Engineer: How does the starting design, a 66-residue minibinder, sit on the biotin carboxyl carrier protein of acetyl-CoA carboxylase from an Acidobacteriota bacterium?

Target: MDFDDITRILDLMREHELAEFELERDDFKLRLRKQGPAGDGGDEDVAFAIVKSPIVGTFYRAPEPGAAPYADVGQVVKKGQTLCVIEAMKLMNEITADTDGEVVKVYVENAQSVQYGERLFAIKPR

Starting design: SPARRARLRAAARHLRVRRRRLGGGMIDYTIDITKFDGTRIEIELEQKIEFTDDQIDDIAERMIAL

Predicted starting complex, target first:
């Protein structure tokens, strides 16, 4: 199985929305699996919506020192509501909630560095 | 390249790449990705053909785009 063969199979999985592909021959075995989060529609409860940083930068919970945070544990937020700001290179990037719900955890302290993909908030949807 | 691999790790919640020699010239490739929306994509490939790091990174990038 060469590189071009694998790229074709990946393209087929994307185009036809395939969840699984297996091929076995004398000289190779290939298995590809794509699995959404527990039920693509989120049928299982107890799953939290995790808000993650889309950039590397400095996490700020409030617009200025001493101010009330944009969102705190126990607060109900709406989709599109600002949760924090990530400062990267001269830019202030507002991070918004992607669902309605209650903030159940804040993973990062104010003014701490975050990496791309680092968890920021856990939101219990509703 | 190390810089490309780091960018790929940053583009997903989790990225694992393994290459394991099984004996007899067979190689086991495993690439596991968890996207930020929770989607998981896994490749498992046993074969004698070696992939370069660039080819592995290309495969991972395509998996992230699924």
């Amino acid at each position: 199985m060469d590189f071009d063969d694998i790229t074709r199979i990946l393209d087929l999985m994307r185009e036809h929305e395939l969840a699984e592909f297996e091929l076995e021959r004398d000289d190779f075995k290939l298995r590809l699996r794509k699995q959404g989060p527990a039920g693509d529609g989120g049928d299982e409860d107890v799953a939290f919506a995790i808000v993650k940083s889309p950039i590397v930068g400095t996490f700020y919970r409030a617009p200025e020192p001493g101010a009330a945070p944009y969102a705190d544990v126990g607060q109900v937020v709406k989709k599109g509501q600002t949760l924090c700001v990530i400062e990267a290179m001269k830019l202030m990037n507002e991070i918004t909630a992607d669902t309605d719900g209650e903030v159940v955890k804040v993973y990062v302290e104010n003014a701490q560095s975050v990496q791309y993909g680092e968890r920021l908030f856990a939101i219990k949807p509703r | 390249s190390p810089a490309r691999r780091a960018r790929l790790r940053a583009a997903a919640r989790h990225l694992r790449v393994r290459r394991r020699r099984l004996g007899g010239g067979m190689i086991d490739y495993t690439i596991d990705i968890t996207k930020f929306d929770g989607t998981r994509i896994e490749i498992e490939l046993e074969q004698k053909i070696e992939f370069t790091d660039d080819q592995i990174d290309d495969i991972a990038e395509r998996m992230i785009a699924l």

Analyst: All structures and outcomes here come from computation, not measurement. The binder's third strand pairs with the target's, its R40, E42, E44 and E46 making backbone hydrogen bonds to target Q35, R33, R31 and K29. Binder F51 and the second helix cover target F3, I6 and L10, while binder R62 forms a salt bridge with target D11.

Engineer: The first trial makes R9E, A12V and I41V in the binder. What happens?

Analyst: It is predicted to bind better and becomes the parent sequence. E9, in the first helix, gains a backbone hydrogen bond to target K105, which loop residue V12 now brushes. Replacing a positive charge with a negative one near that lysine may help. On the third strand, V41 only grazes target R33 and K34, where isoleucine packed against K34, and binder I43 gains target L30. No single change can take the credit.

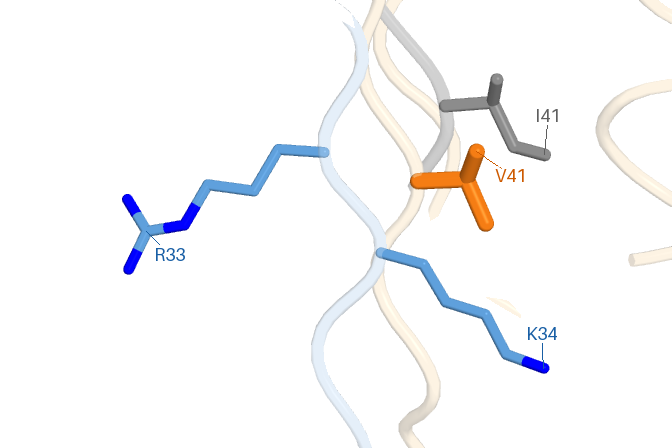
I41V beside target R33 and K34, with the old side chain gray, the new one orange and target residues blue. Dashes in these pictures mark polar contacts in a single prediction; some don't hold up in repeat predictions, and the text doesn't count them.

Engineer: What about E44Q with I59L?

Analyst: The predicted effect is negative. Q44 keeps the backbone bond to target R31. In the second helix, L59 holds target I6 but trades F3 for L10. Leucine's different branching may suit this patch less well, though the lost charge at 44 could also matter.

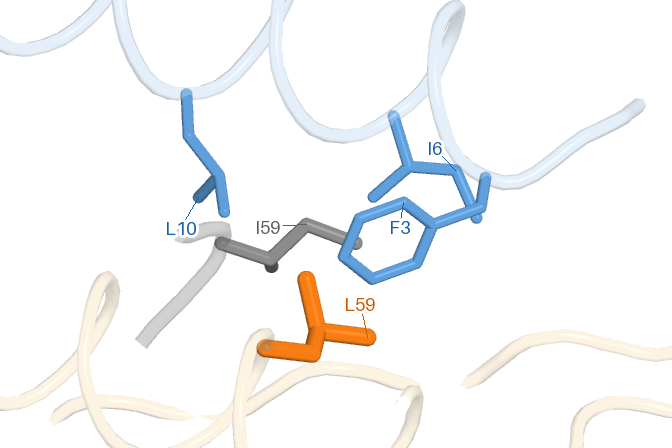
I59L with target F3, I6 and L10.

Engineer: And D37V with M63N?

Analyst: That pair scores far below the parent sequence, with no reliable binding arrangement. Loop residue D37 only skimmed target P37 and F48, whereas helical M63 rested on target L10. A short, polar asparagine would cover that leucine poorly, which is a plausible but unisolated cause.

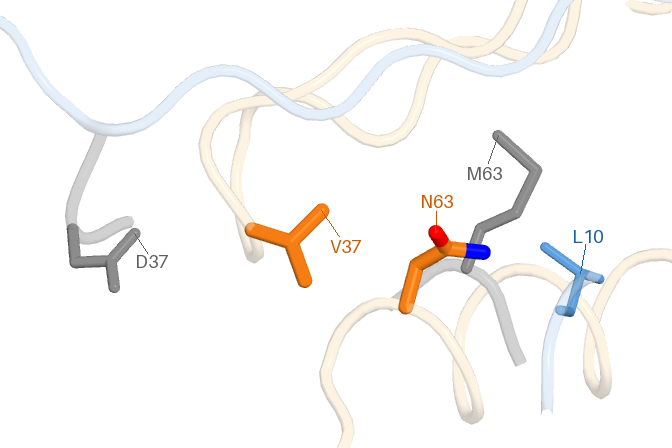
D37V and M63N overlaid on the earlier pose, with target L10.

Engineer: How do E44A and A65L fare?

Analyst: Predicted binding is essentially unchanged, so neither is kept. A44 still bonds to target R31, as main-chain pairing needs no glutamate. Near the end of the second helix, L65 reaches target R14 as faintly as alanine did.

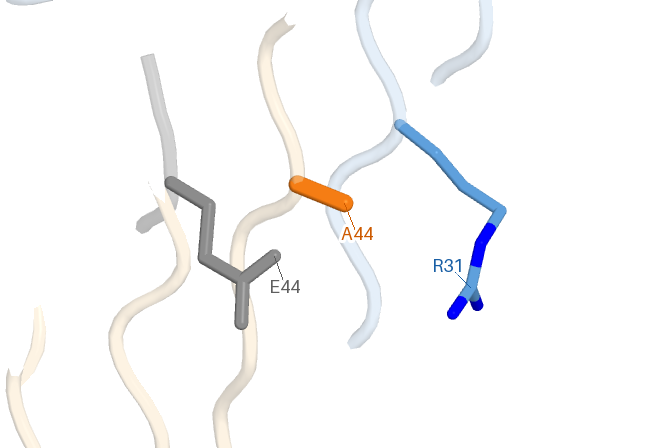
E44A beside target R31.

Engineer: Next come G38Y, E46D and D58W.

Analyst: They are strongly disfavored by the calculation, and no credible complex emerges. G38, at the start of the third strand, lay lightly against target Q35, G36 and P37; E46 paired with target K29; and helical D58 packed against target F3. Either large ring might crowd the interface, and aspartate is a poor strand former, but these explanations cannot be separated.

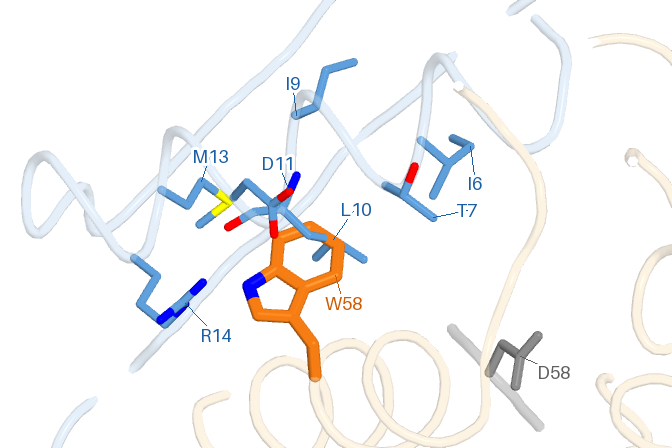
D58W superimposed on the earlier pose, near target I6, T7, L10 and D11.

Engineer: What do R13P, I43M and Q47I do?

Analyst: This variant scores above the parent sequence and replaces it. Loop residue P13 packs against target F48, where arginine only grazed target V104 and K105. On the strand, M43 keeps target L30 and L32 but loses I6, and I47 stays on target M1 and F28 while giving up glutamine's hydrogen bond to the M1 backbone.

Elsewhere, binder I49 gains target D2 and binder I59 gains target L10, while binder F36 loses target V104 and binder F51 loses target D2. Nonpolar side chains may suit the two target phenylalanines better, but the gain belongs to the set.

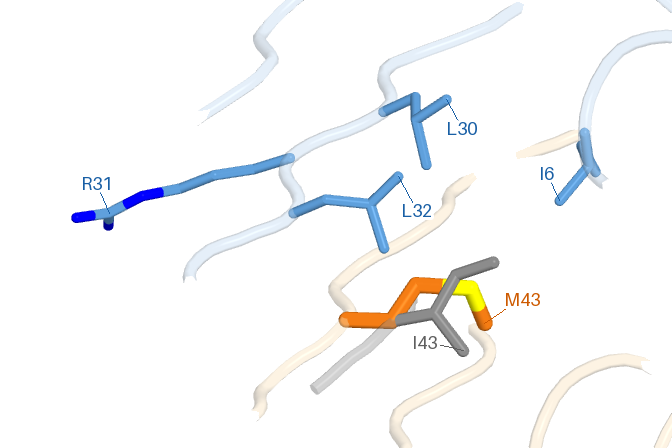
I43M among target I6, L30, R31 and L32.

Engineer: Suppose the binder takes R40P and Q55V?

Analyst: It is predicted to bind far worse, and its placement becomes uncertain. R40 made a backbone bond with target Q35 and a salt bridge with target D43. Proline has neither an amide hydrogen nor a charge, so it may disrupt the strand pairing. Valine at 55, where glutamine met target F3, could also strain the helix.

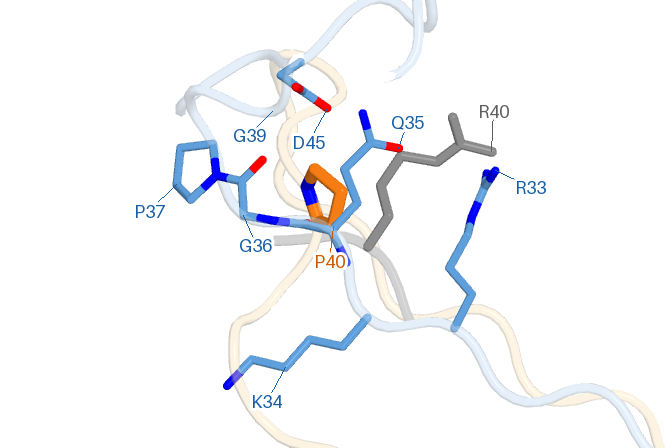
R40P placed on the earlier pose, near target K34, Q35 and G36.

Engineer: What about R40L, E42A and K48A?

Analyst: The predicted effect is neutral, and the parent sequence stays. L40 and A42 preserve the backbone bonds to target Q35 and R33. The salt bridge from binder R40 to target D43 disappears, but so does binder E42's like-charge approach to that aspartate, so the two may cancel. Loop position 48 hardly meets target D27 either way.

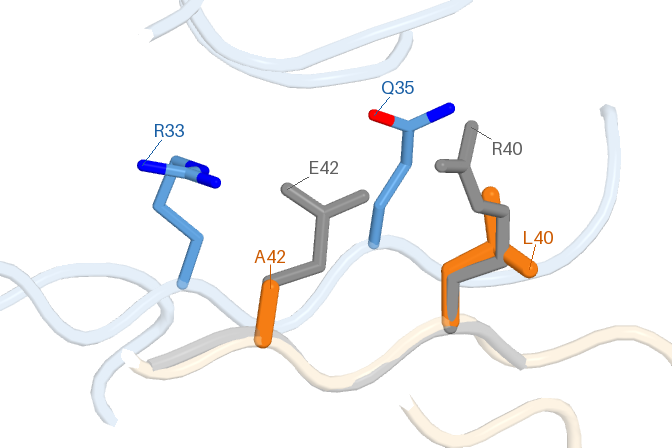
R40L and E42A with target R33 and Q35, the old binder overlaid on the new pose.

Engineer: The next trial combines R40K, L45Y and R62K.

Analyst: The calculation heavily disfavors it and finds no dependable pose. R40 bonded to target Q35 and D43, strand residue L45 packed against target L30, and helical R62 met target T7, L10 and D11. Both lysines preserve charge, so I suspect the larger, more polar tyrosine fits badly against L30, though it is not tested alone.

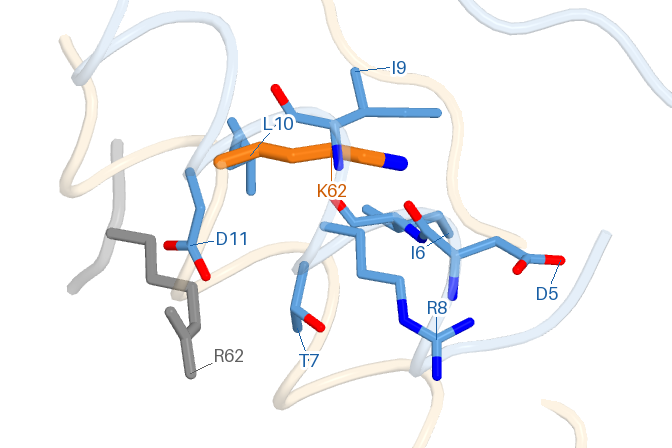
R62K overlaid on the earlier pose, near target T7, L10 and D11.

Engineer: How about T34I, E46V and I47T?

Analyst: They score level with the parent sequence and are dropped. I34, on the second strand, meets target F48 as threonine did, and V46 keeps the backbone bond to target K29. T47 loses target M1 and only brushes D27 and F28, so close packing there seems dispensable, unless the other changes compensate.

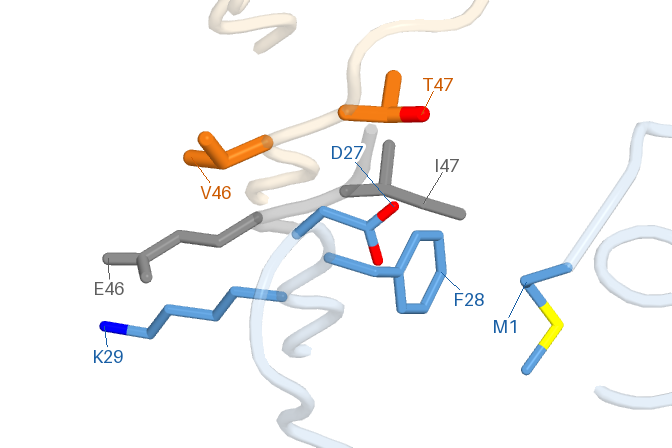
E46V and I47T with target M1, D27, F28 and K29.

Engineer: And P13L, E44R and D58K?

Analyst: Predicted binding holds steady, so nothing carries forward. L13 still packs against target F48, R44 pairs with target R31, and K58 rests on target F3. Binder F51 regains target D2 as binder I59 loses target L10. Tolerating both charge reversals suggests that neither acid is essential.

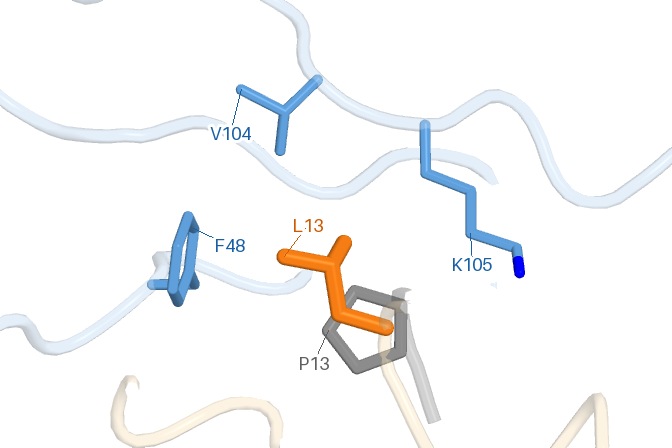
P13L near target F48, V104 and K105.

Engineer: What follows from A60I and L66W?

Analyst: The predicted effect is positive, and this becomes the parent sequence. The terminal leucine touched target M13 and R14 and made a backbone hydrogen bond to target K34. W66 keeps those, extends its packing to target L10, A19, L32, R33 and K34, and hydrogen-bonds to the backbone of target L18.

Tryptophan offers a broad ring and an NH donor, apparently well suited to this space between the target's helix and strand. It is the likelier contributor, although helical I60, which like alanine has no lasting target contact, could act indirectly. Binder I59 no longer reaches target L10.

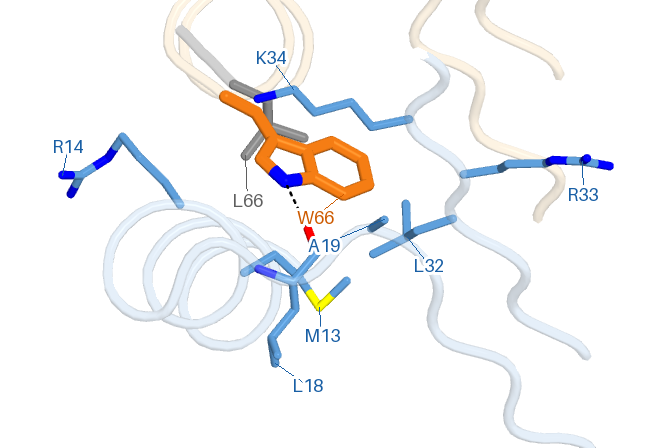
L66W among target M13, R14, L18, A19, L32, R33 and K34.

Engineer: Next are E46S and Q55E.

Analyst: The calculation shows no real preference, and the parent sequence stands. S46 maintains the backbone bond to target K29, and E55 packs against target F3, presumably through the same methylene groups as glutamine.

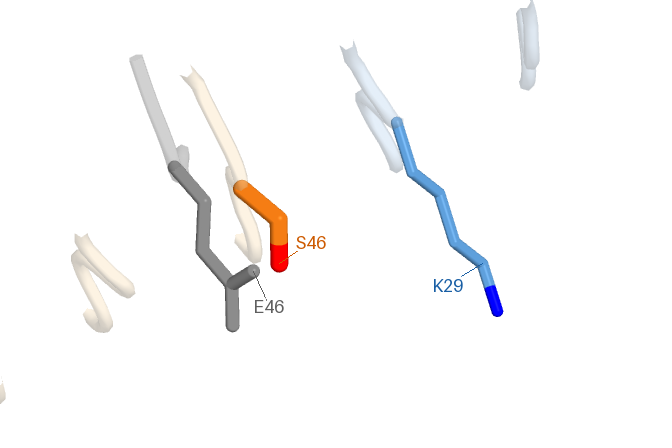
E46S beside target K29.

Engineer: What of T39E, F51I and M63E?

Analyst: The variant is predicted to bind much worse, with no trustworthy docking. Strand residue T39 packed against target K34, loop residue F51 against target F3 and I6, and M63 against target L10. Isoleucine removes an aromatic face, and E63 would put charge against a leucine. Like the trial with M63N, this hints that 63 should stay nonpolar, although both include other changes.

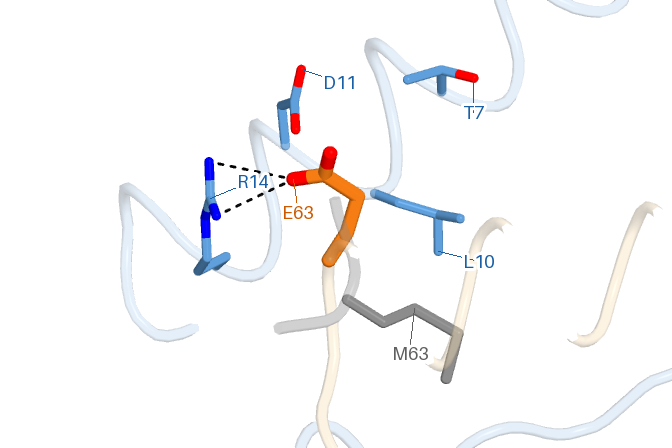
M63E with target T7, L10, D11 and R14.

Engineer: How do P13V, E42F and E44G turn out?

Analyst: They score well below the parent sequence, leaving the binding mode unresolved. P13 sat on target F48, E42 paired with target R33, and E44 made both a backbone bond and a salt bridge with target R31. Since alanine and arginine were tolerated at 44, glycine's flexibility seems a likelier problem than the lost charge. The other two changes may contribute.

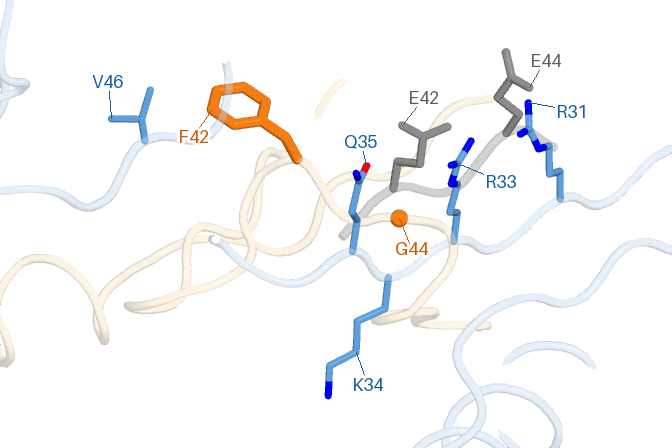
E44G and E42F set onto the earlier pose, near target R31, R33 and K34.

Engineer: What about F51Y with Q55R?

Analyst: The pair is disfavored by the calculation. Y51 still covers target F3 and I6, and R55 still meets target F3, though binder I49 loses target D2. The contacts explain little; an added hydroxyl or positive charge may be unwelcome at this hydrophobic patch.

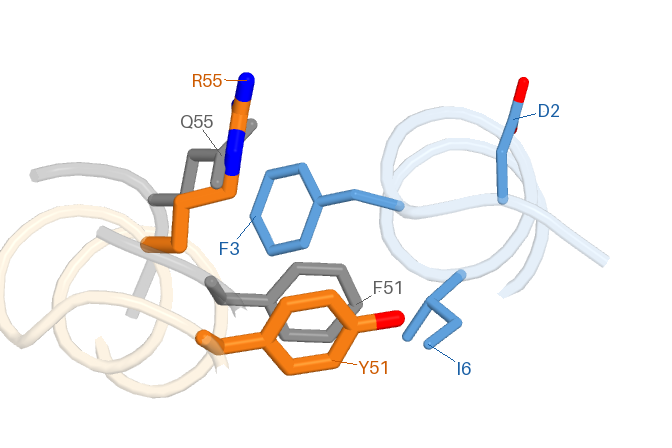
F51Y and Q55R with target D2, F3 and I6.

Engineer: And E42M with R62K?

Analyst: They score about even with the parent sequence and are not kept. M42 adds packing against target R33 to its backbone bond. K62 retains target T7 and L10, and both packs against and salt-bridges target D11. Lysine therefore looks adequate here, making it a less likely cause of the earlier drop with R40K and L45Y.

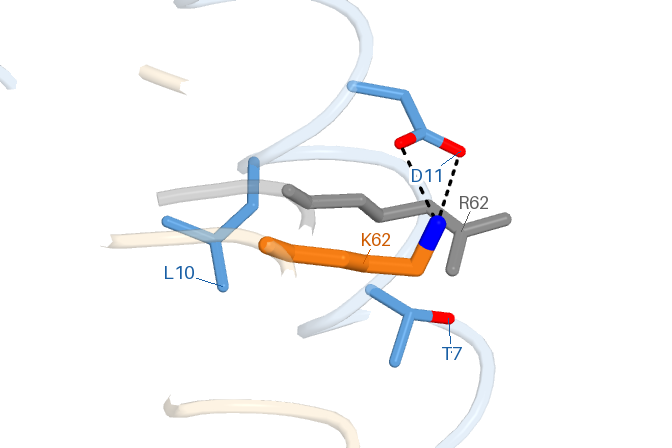
R62K with target T7, L10 and D11.

Engineer: Which design comes out best overall?

Analyst: The one carrying R9E, A12V, R13P, I41V, I43M, Q47I, A60I and L66W. It is predicted to bind far better than the start, with a confidently modelled interface.

Final design: SPARRARLEAAVPHLRVRRRRLGGGMIDYTIDITKFDGTRVEMELEIKIEFTDDQIDDIIERMIAW

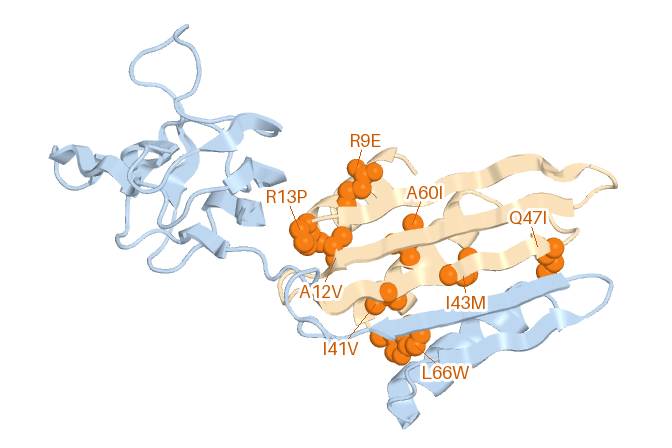
The final complex, with the target pale blue, the binder pale orange and side chains that differ from the start as orange spheres.

Engineer: So what does this target want from a binder?

Analyst: The predictions favor an intact strand paired with target K29, R31, R33 and Q35. Binder positions 40, 42, 44 and 46 work mainly through their backbones and accept varied side chains, although variants with proline at 40, phenylalanine at 42 plus glycine at 44, or aspartate at 46 fare badly.

They also favor hydrophobic cover: methionine at 43 and leucine at 45 against target L30, phenylalanine at 51 and isoleucine at 59 over target F3 and I6, and methionine at 63 on target L10. Proline or leucine at 13 suits target F48, arginine or lysine at 62 complements target D11, and tryptophan at 66 lies between target M13 and L32 while bonding to the L18 backbone.

With the caution that every trial combines changes, the predictions argue against loosening the strand, putting large rings at 38, 45 or 58, replacing the phenylalanine at 51, or making 63 polar.